# A nanobody against a DUF7660 protein

The target was a DUF7660 domain-containing protein from Nostocales.

Target sequence: MKNIFTGDELVEYARTINSKEEFEHFLKCLIQDYKENKNEWENADLSLYLDGLAKFTVDMSGYYSNLNEDINVNDITWRIVAEMLLAASVYGN

Starting nanobody: QVQLQESGGGLVQAGGSLRLSCAASGSSFRRYAMGWYRQAPGKQRELVAVIEDEITEYADSVKGRFTISRDNAKNTVYLQMDSLRPEDTAVYYCNAEHVRVSFLQYWGQGTQVTVSS

All structures and changes in binding described here were computed, not measured.

## The CDR3 loop

Round 1 made the edit R100K in the binder's CDR3 (numbered sequentially along the chain), and predicted binding stayed about the same. Lysine kept both the salt bridge to target D33 and the packing against target E40, as one long, positive side chain often can in place of another. The starting design remained the running best.

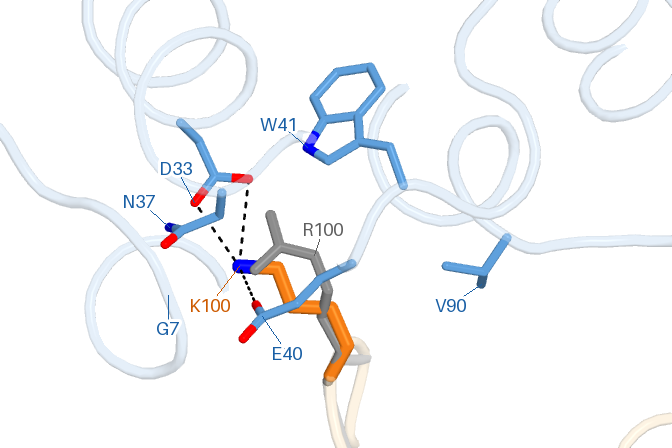
R100K near target D33 and E40, with the old side chain in gray, the new one in orange and target residues in blue. Only one of the repeated predictions is pictured each time, with dashes for its possible hydrogen bonds; only those that persist from model to model count as bonds in the text.

Round 2 paired Q105W with Y106S, with no clear effect on predicted binding. Q105 had only grazed target Y63, whereas the tryptophan rested against target N66. Serine gave up the hydrogen bond and packing that Y106 had made with target Y63. A gain may have offset a loss, or neither may have mattered much. The pair was not kept.

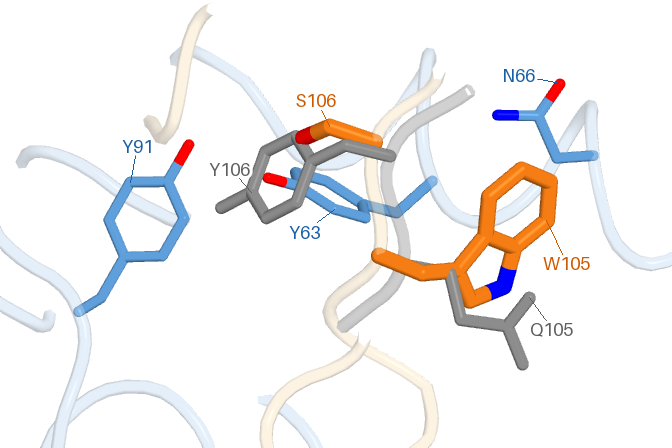
Q105W and Y106S with target Y63, N66 and Y91.

In round 3, L104E was predicted to weaken binding greatly. The leucine had sat among target F56, Y63, A87 and Y91, and with glutamate the binder could no longer be placed reliably. Burying a carboxylate in this largely aromatic pocket would probably strip away its water without supplying a countercharge.

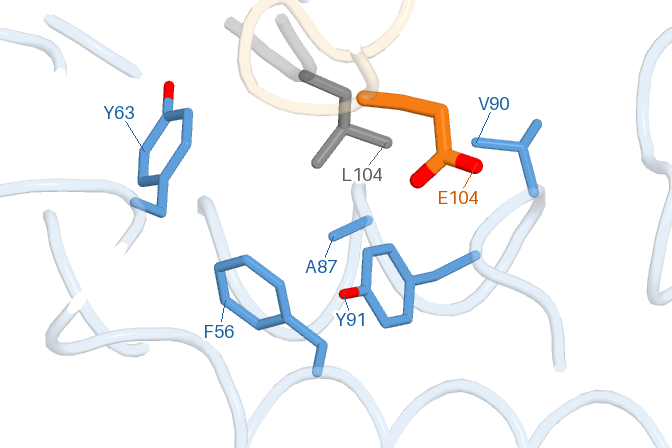
L104E among target F56, Y63, A87 and Y91.

Round 4 tried S102N, which left predicted binding essentially unchanged. Serine had brushed target V11, and asparagine made similarly faint contact with target V11 and E12. Neither small polar side chain seemed to contribute much, and serine stayed.

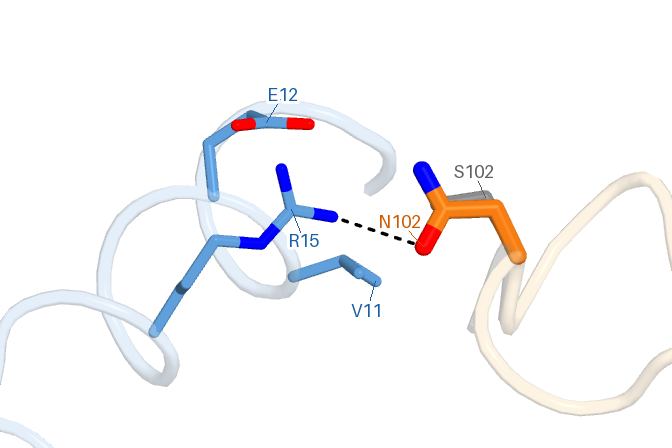
S102N beside target V11, E12 and R15.

The edit in round 5, V99I, made little difference to predicted binding and was set aside. Both side chains scarcely reached target D8, so the added carbon had little to lean on. Binder F103 lost its contact with target F56 at no evident cost.

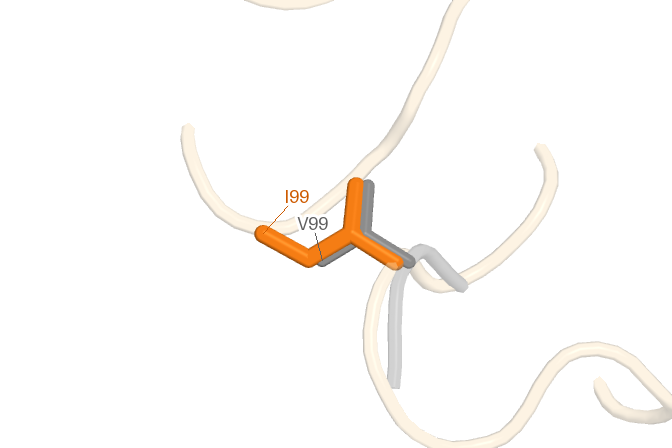
V99I, with no target residue near enough to be drawn.

Round 6 introduced R100G, and predicted binding held about level. Glycine gave up the salt bridge to target D33 and the packing against E40, and binder Y106 lost its hydrogen bond to target Y63. In return, binder F103 gained packing and a backbone hydrogen bond with that tyrosine, and binder Q105 met target L67. Either these contacts compensated or the salt bridge was worth little. The running best kept its arginine.

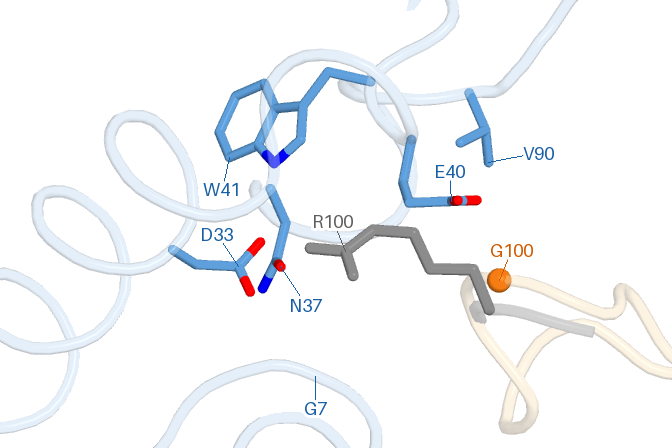
R100G near target D33, N37, E40 and W41.

F103N, in round 7, was predicted to weaken binding severely. The phenyl ring had lain against target F56, E83, L86 and A87, and the variant gave no dependable model of the complex. A short, polar amide was probably a poor cover for this mostly nonpolar helical surface.

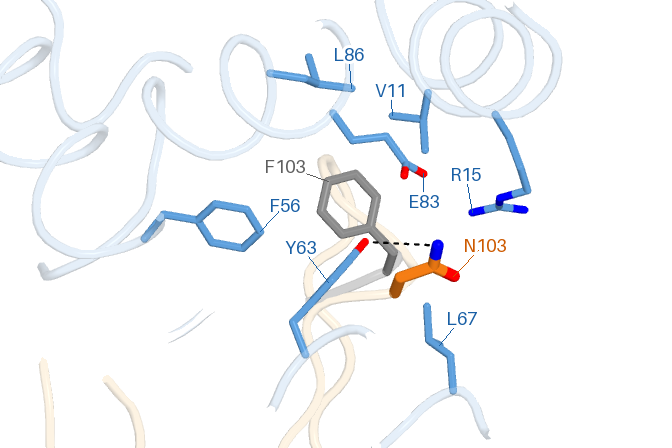
F103N with target F56, E83 and L86.

Round 8 made the edit V99P, which was predicted to strengthen binding greatly. Valine had hardly reached target D8, and proline had no lasting target contact at all, so the effect appeared indirect. Binder F103 gained packing against target R15 and a backbone hydrogen bond to Y63, while leaving target F56 and A87. The backbone of binder W107 formed a hydrogen bond with target N66, and binder Y106 lost its bond to target Y63.

Proline restricts backbone rotation and may have held CDR3 in a shape suited to the target. That would also fit the lack of effect from isoleucine, whose backbone preferences resemble valine's. The V99P design became the running best.

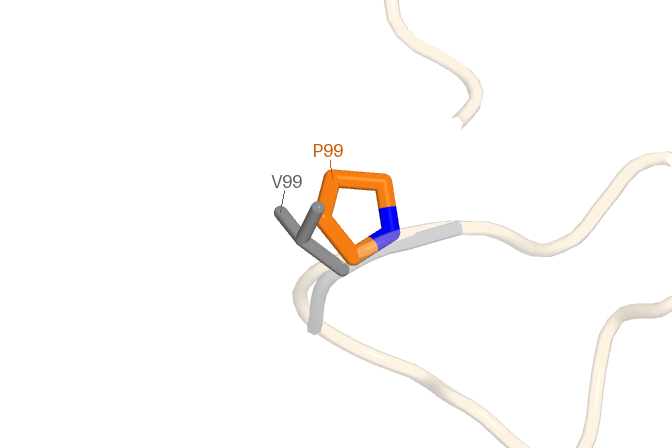
V99P, with no target residue near enough to be drawn.

Round 9 combined R100F and Q105R, and the pair was predicted to weaken binding sharply. R100, which by now formed salt bridges with both target D33 and E40, gave way to a ring lying against target N37, E40 and W41. R105 settled against target L67, which glutamine had only skimmed, and binder F103 traded target R15 for Y63 and A87. Lost charge pairing may have contributed, but glycine had been tolerated at position 100 earlier, and neither edit was tested alone.

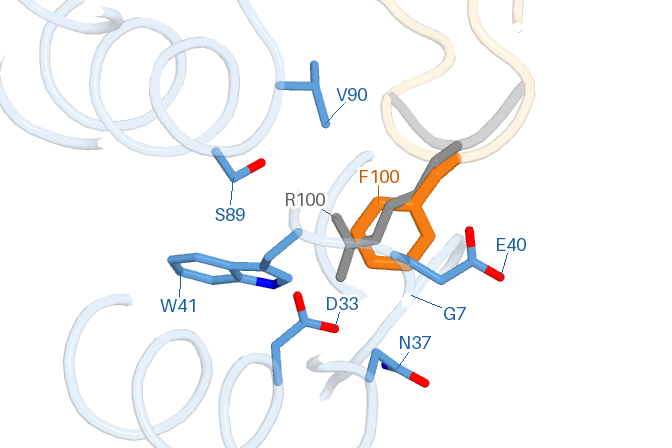
R100F near target D33, N37, E40 and W41.

## CDR1 and the target's C-terminal loop

In round 10, the CDR1 edit S27Y was predicted to strengthen binding. Serine had made no persistent contact, whereas tyrosine reached target Y91 and G92, packed against both and hydrogen-bonded to the G92 backbone. Binder Y106 also gained a hydrogen bond to target Y91. The larger side chain apparently widened the interface, offering both a flat ring and a polar tip to the target's terminal loop. S27Y joined V99P in the running best.

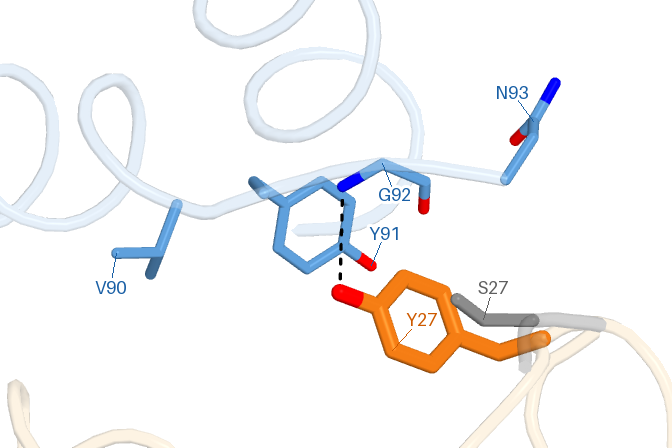
S27Y beside target Y91, G92 and N93.

## CDR3 against the target's helices

Round 11 brought F103W together with Y106T and was predicted to weaken binding by a wide margin. Tryptophan kept the phenylalanine's contacts with target R15 and E83, but exchanged V11 and L86 for F56 and L67 and lost the backbone hydrogen bond to target Y63. Threonine only grazed target N66, where tyrosine had engaged Y63, N66 and Y91. Binder V101 also came away from target L86 and V90, and binder Y27 lost its bond to target G92 while gaining contact with K55. The bulkier ring may have displaced the loop, though the two edits could not be separated.

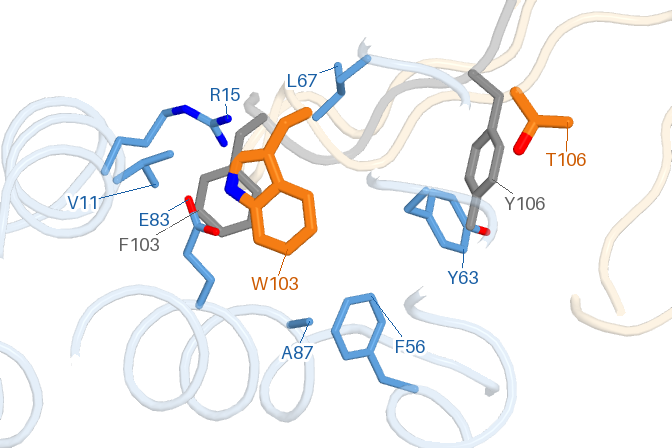
F103W and Y106T with target R15, F56, Y63, L67 and E83.

V101I followed in round 12 and was predicted to weaken binding. Isoleucine lay against target L86 and V90 just as valine had, so the contacts did not explain the result. The site may have had little room for another carbon.

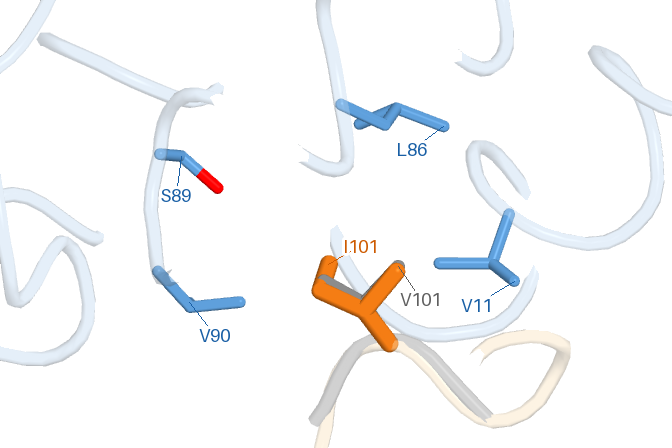
V101I beside target L86 and V90.

Round 13 joined F103Y to Y106H, a combination predicted to weaken binding greatly. Y103 hydrogen-bonded to the backbone of target E83 and A87, but lacked the earlier packing against R15 and L86 and the bond to Y63. H106 bonded to target N66 in place of the tyrosine's broader contacts, and binder W107 lost its own bond to that residue. The new hydrogen bonds apparently did not repay what the pair had given up.

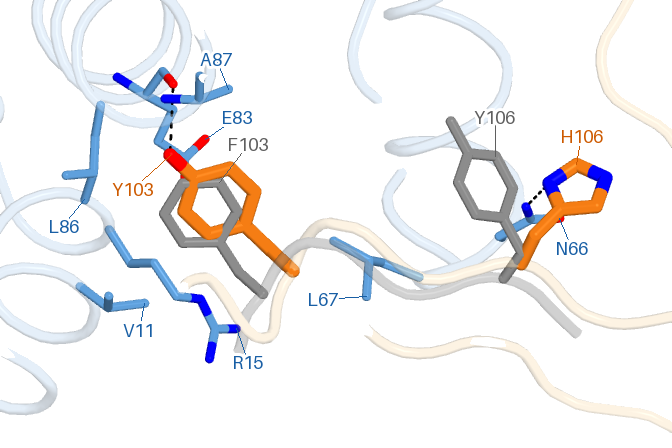
F103Y and Y106H with target N66, E83, L86 and A87.

With V101T in round 14, binding was predicted to weaken steeply. Threonine left target L86 and V90 for V11. Nearby, binder R100 swapped its salt bridge with target E40 for a hydrogen bond to S89, and binder F103 shifted its packing from target R15 to Y63. Threonine is close to valine in shape but replaces a methyl with a hydroxyl, so this result and that of V101I suggested a site sensitive to both polarity and size.

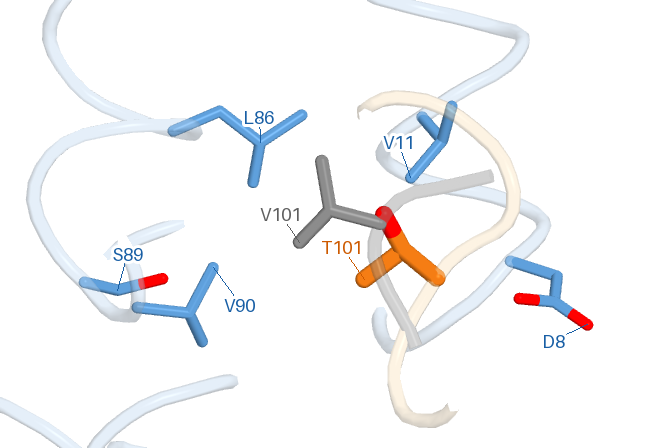
V101T with target V11, L86, S89 and V90.

## Around target Y63 and Y91

Round 15 placed Y32K in CDR1, and this was predicted to weaken binding greatly. The tyrosine had made only glancing contact with target Y91, yet the lysine variant could not be positioned with confidence. So slight a contact did not account for the loss. The ring may instead have supported the binder's own loops.

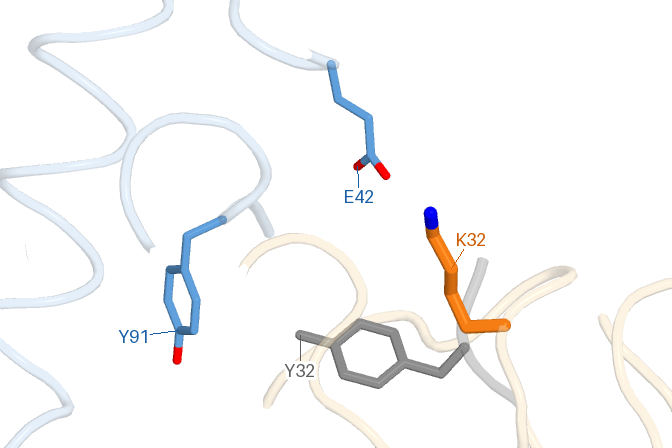
Y32K near target E42 and Y91, with the variant laid onto the earlier design's pose.

E97R and Y106L, made together in round 16, were predicted to strengthen binding. Binder position 97 had no stable target contact before or after. Leucine preserved the tyrosine's packing against target Y63 and N66, without its hydrogen bond to Y91. At the binder's N-terminus, Q1 gained contact with target G62, and V2 with target D59 and G62. Meanwhile, binder Y27 lost its hydrogen bond to target G92, binder R31 its salt bridge to target E42, and binder V101 its contact with target L86.

The smaller leucine may have let the binder settle differently, or the charge reversal may have suited the acidic target, but neither edit could be credited alone. Both were carried into the running best.

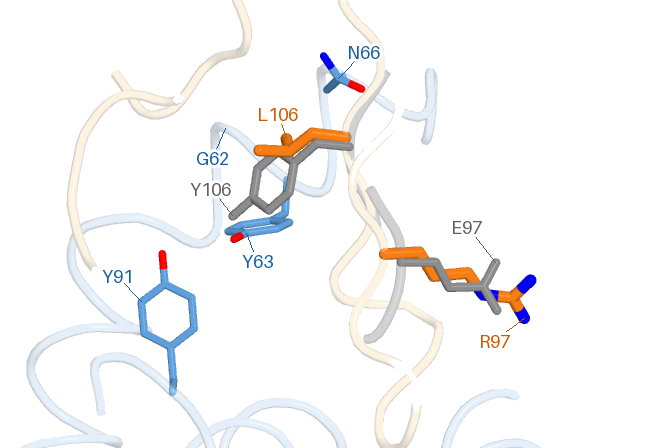
Y106L and E97R with target G62, Y63, N66 and Y91.

Round 17 tested L104F, which was predicted to weaken binding heavily. Phenylalanine still met target F56, Y63 and Y91, but touched V90 instead of A87. Binder Q1 and V2 withdrew from target G62, although the Y27 hydrogen bond and R31 salt bridge returned. Taken with L104E, this suggested a pocket that needed a nonpolar side chain and fitted leucine better than a larger, rigid ring.

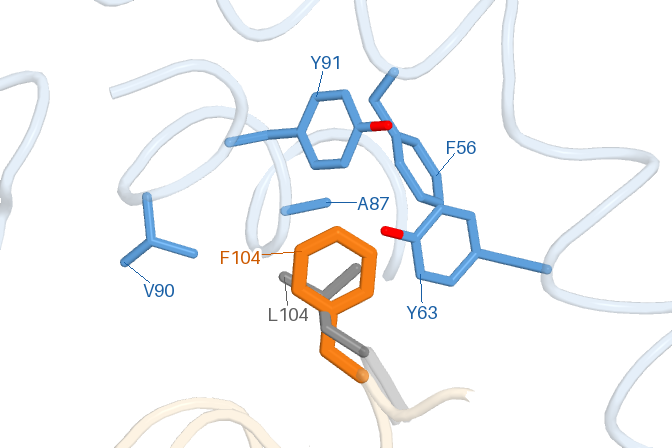
L104F among target F56, Y63, A87, V90 and Y91.

## The polar contacts of CDR1 and CDR3

Round 18 combined R30G with R100K, and predicted binding was much as before. Glycine removed the hydrogen bonds from binder R30 to target N93. Lysine kept the salt bridge to target D33 and the packing against E40, but not the second salt bridge. Binder V101 regained target L86, while binder Y27 lost target D59 and binder Y32 lost a hydrogen bond to target Y63. The lost polar links may have been worth little because water could replace them. Neither edit was kept.

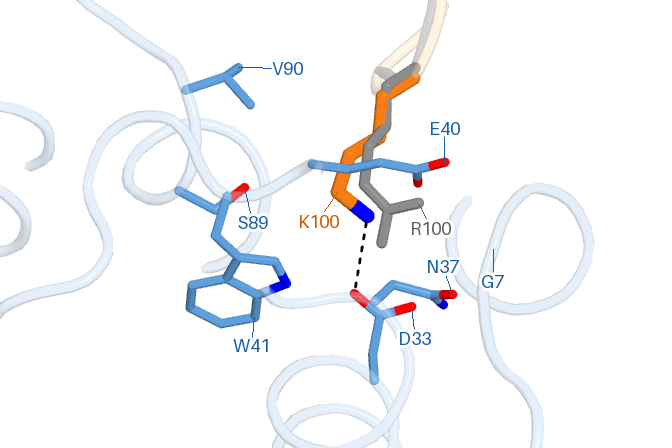
R100K near target D33, N37, E40 and W41.

## The interface as a whole

The overall best design came from round 16. It carried S27Y, E97R, V99P and Y106L, and was predicted to bind far more strongly than the starting nanobody, with a confidently modelled interface.

Final nanobody: QVQLQESGGGLVQAGGSLRLSCAASGYSFRRYAMGWYRQAPGKQRELVAVIEDEITEYADSVKGRFTISRDNAKNTVYLQMDSLRPEDTAVYYCNARHPRVSFLQLWGQGTQVTVSS

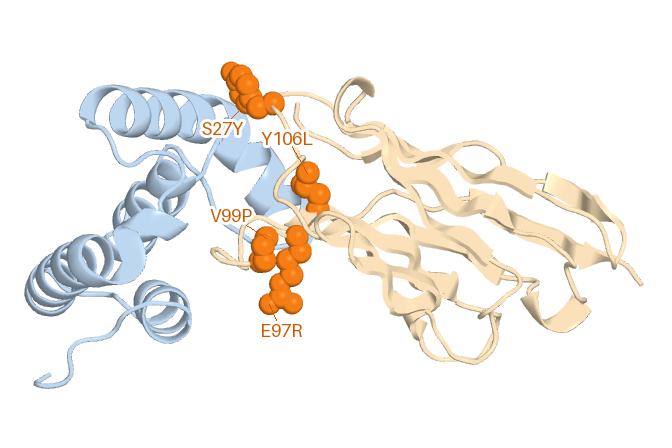
The final complex, with the target in pale blue, the binder in pale orange and side chains that differ from the start as orange spheres.

The predictions favored a closely fitted, nonpolar core in the binder's CDR3: valine at 101 against target V90, phenylalanine at 103 against target V11, E83, L86 and A87, and leucine at 104 among target F56, Y63, A87 and Y91. Around that core, they favored proline at binder position 99, probably to shape the loop, tyrosine at 27 to reach the target's terminal loop, tyrosine retained at 32, and arginine at 97 together with leucine at 106. The polar contacts of binder R30 and R100 appeared more negotiable.

The changes to avoid, according to the predictions, were polar or charged side chains at binder positions 101, 103 and 104, extra bulk at 101 or 104, lysine at 32, and R100F combined with Q105R. Larger rings at 103 also fared badly, although they were tried only alongside edits at 106.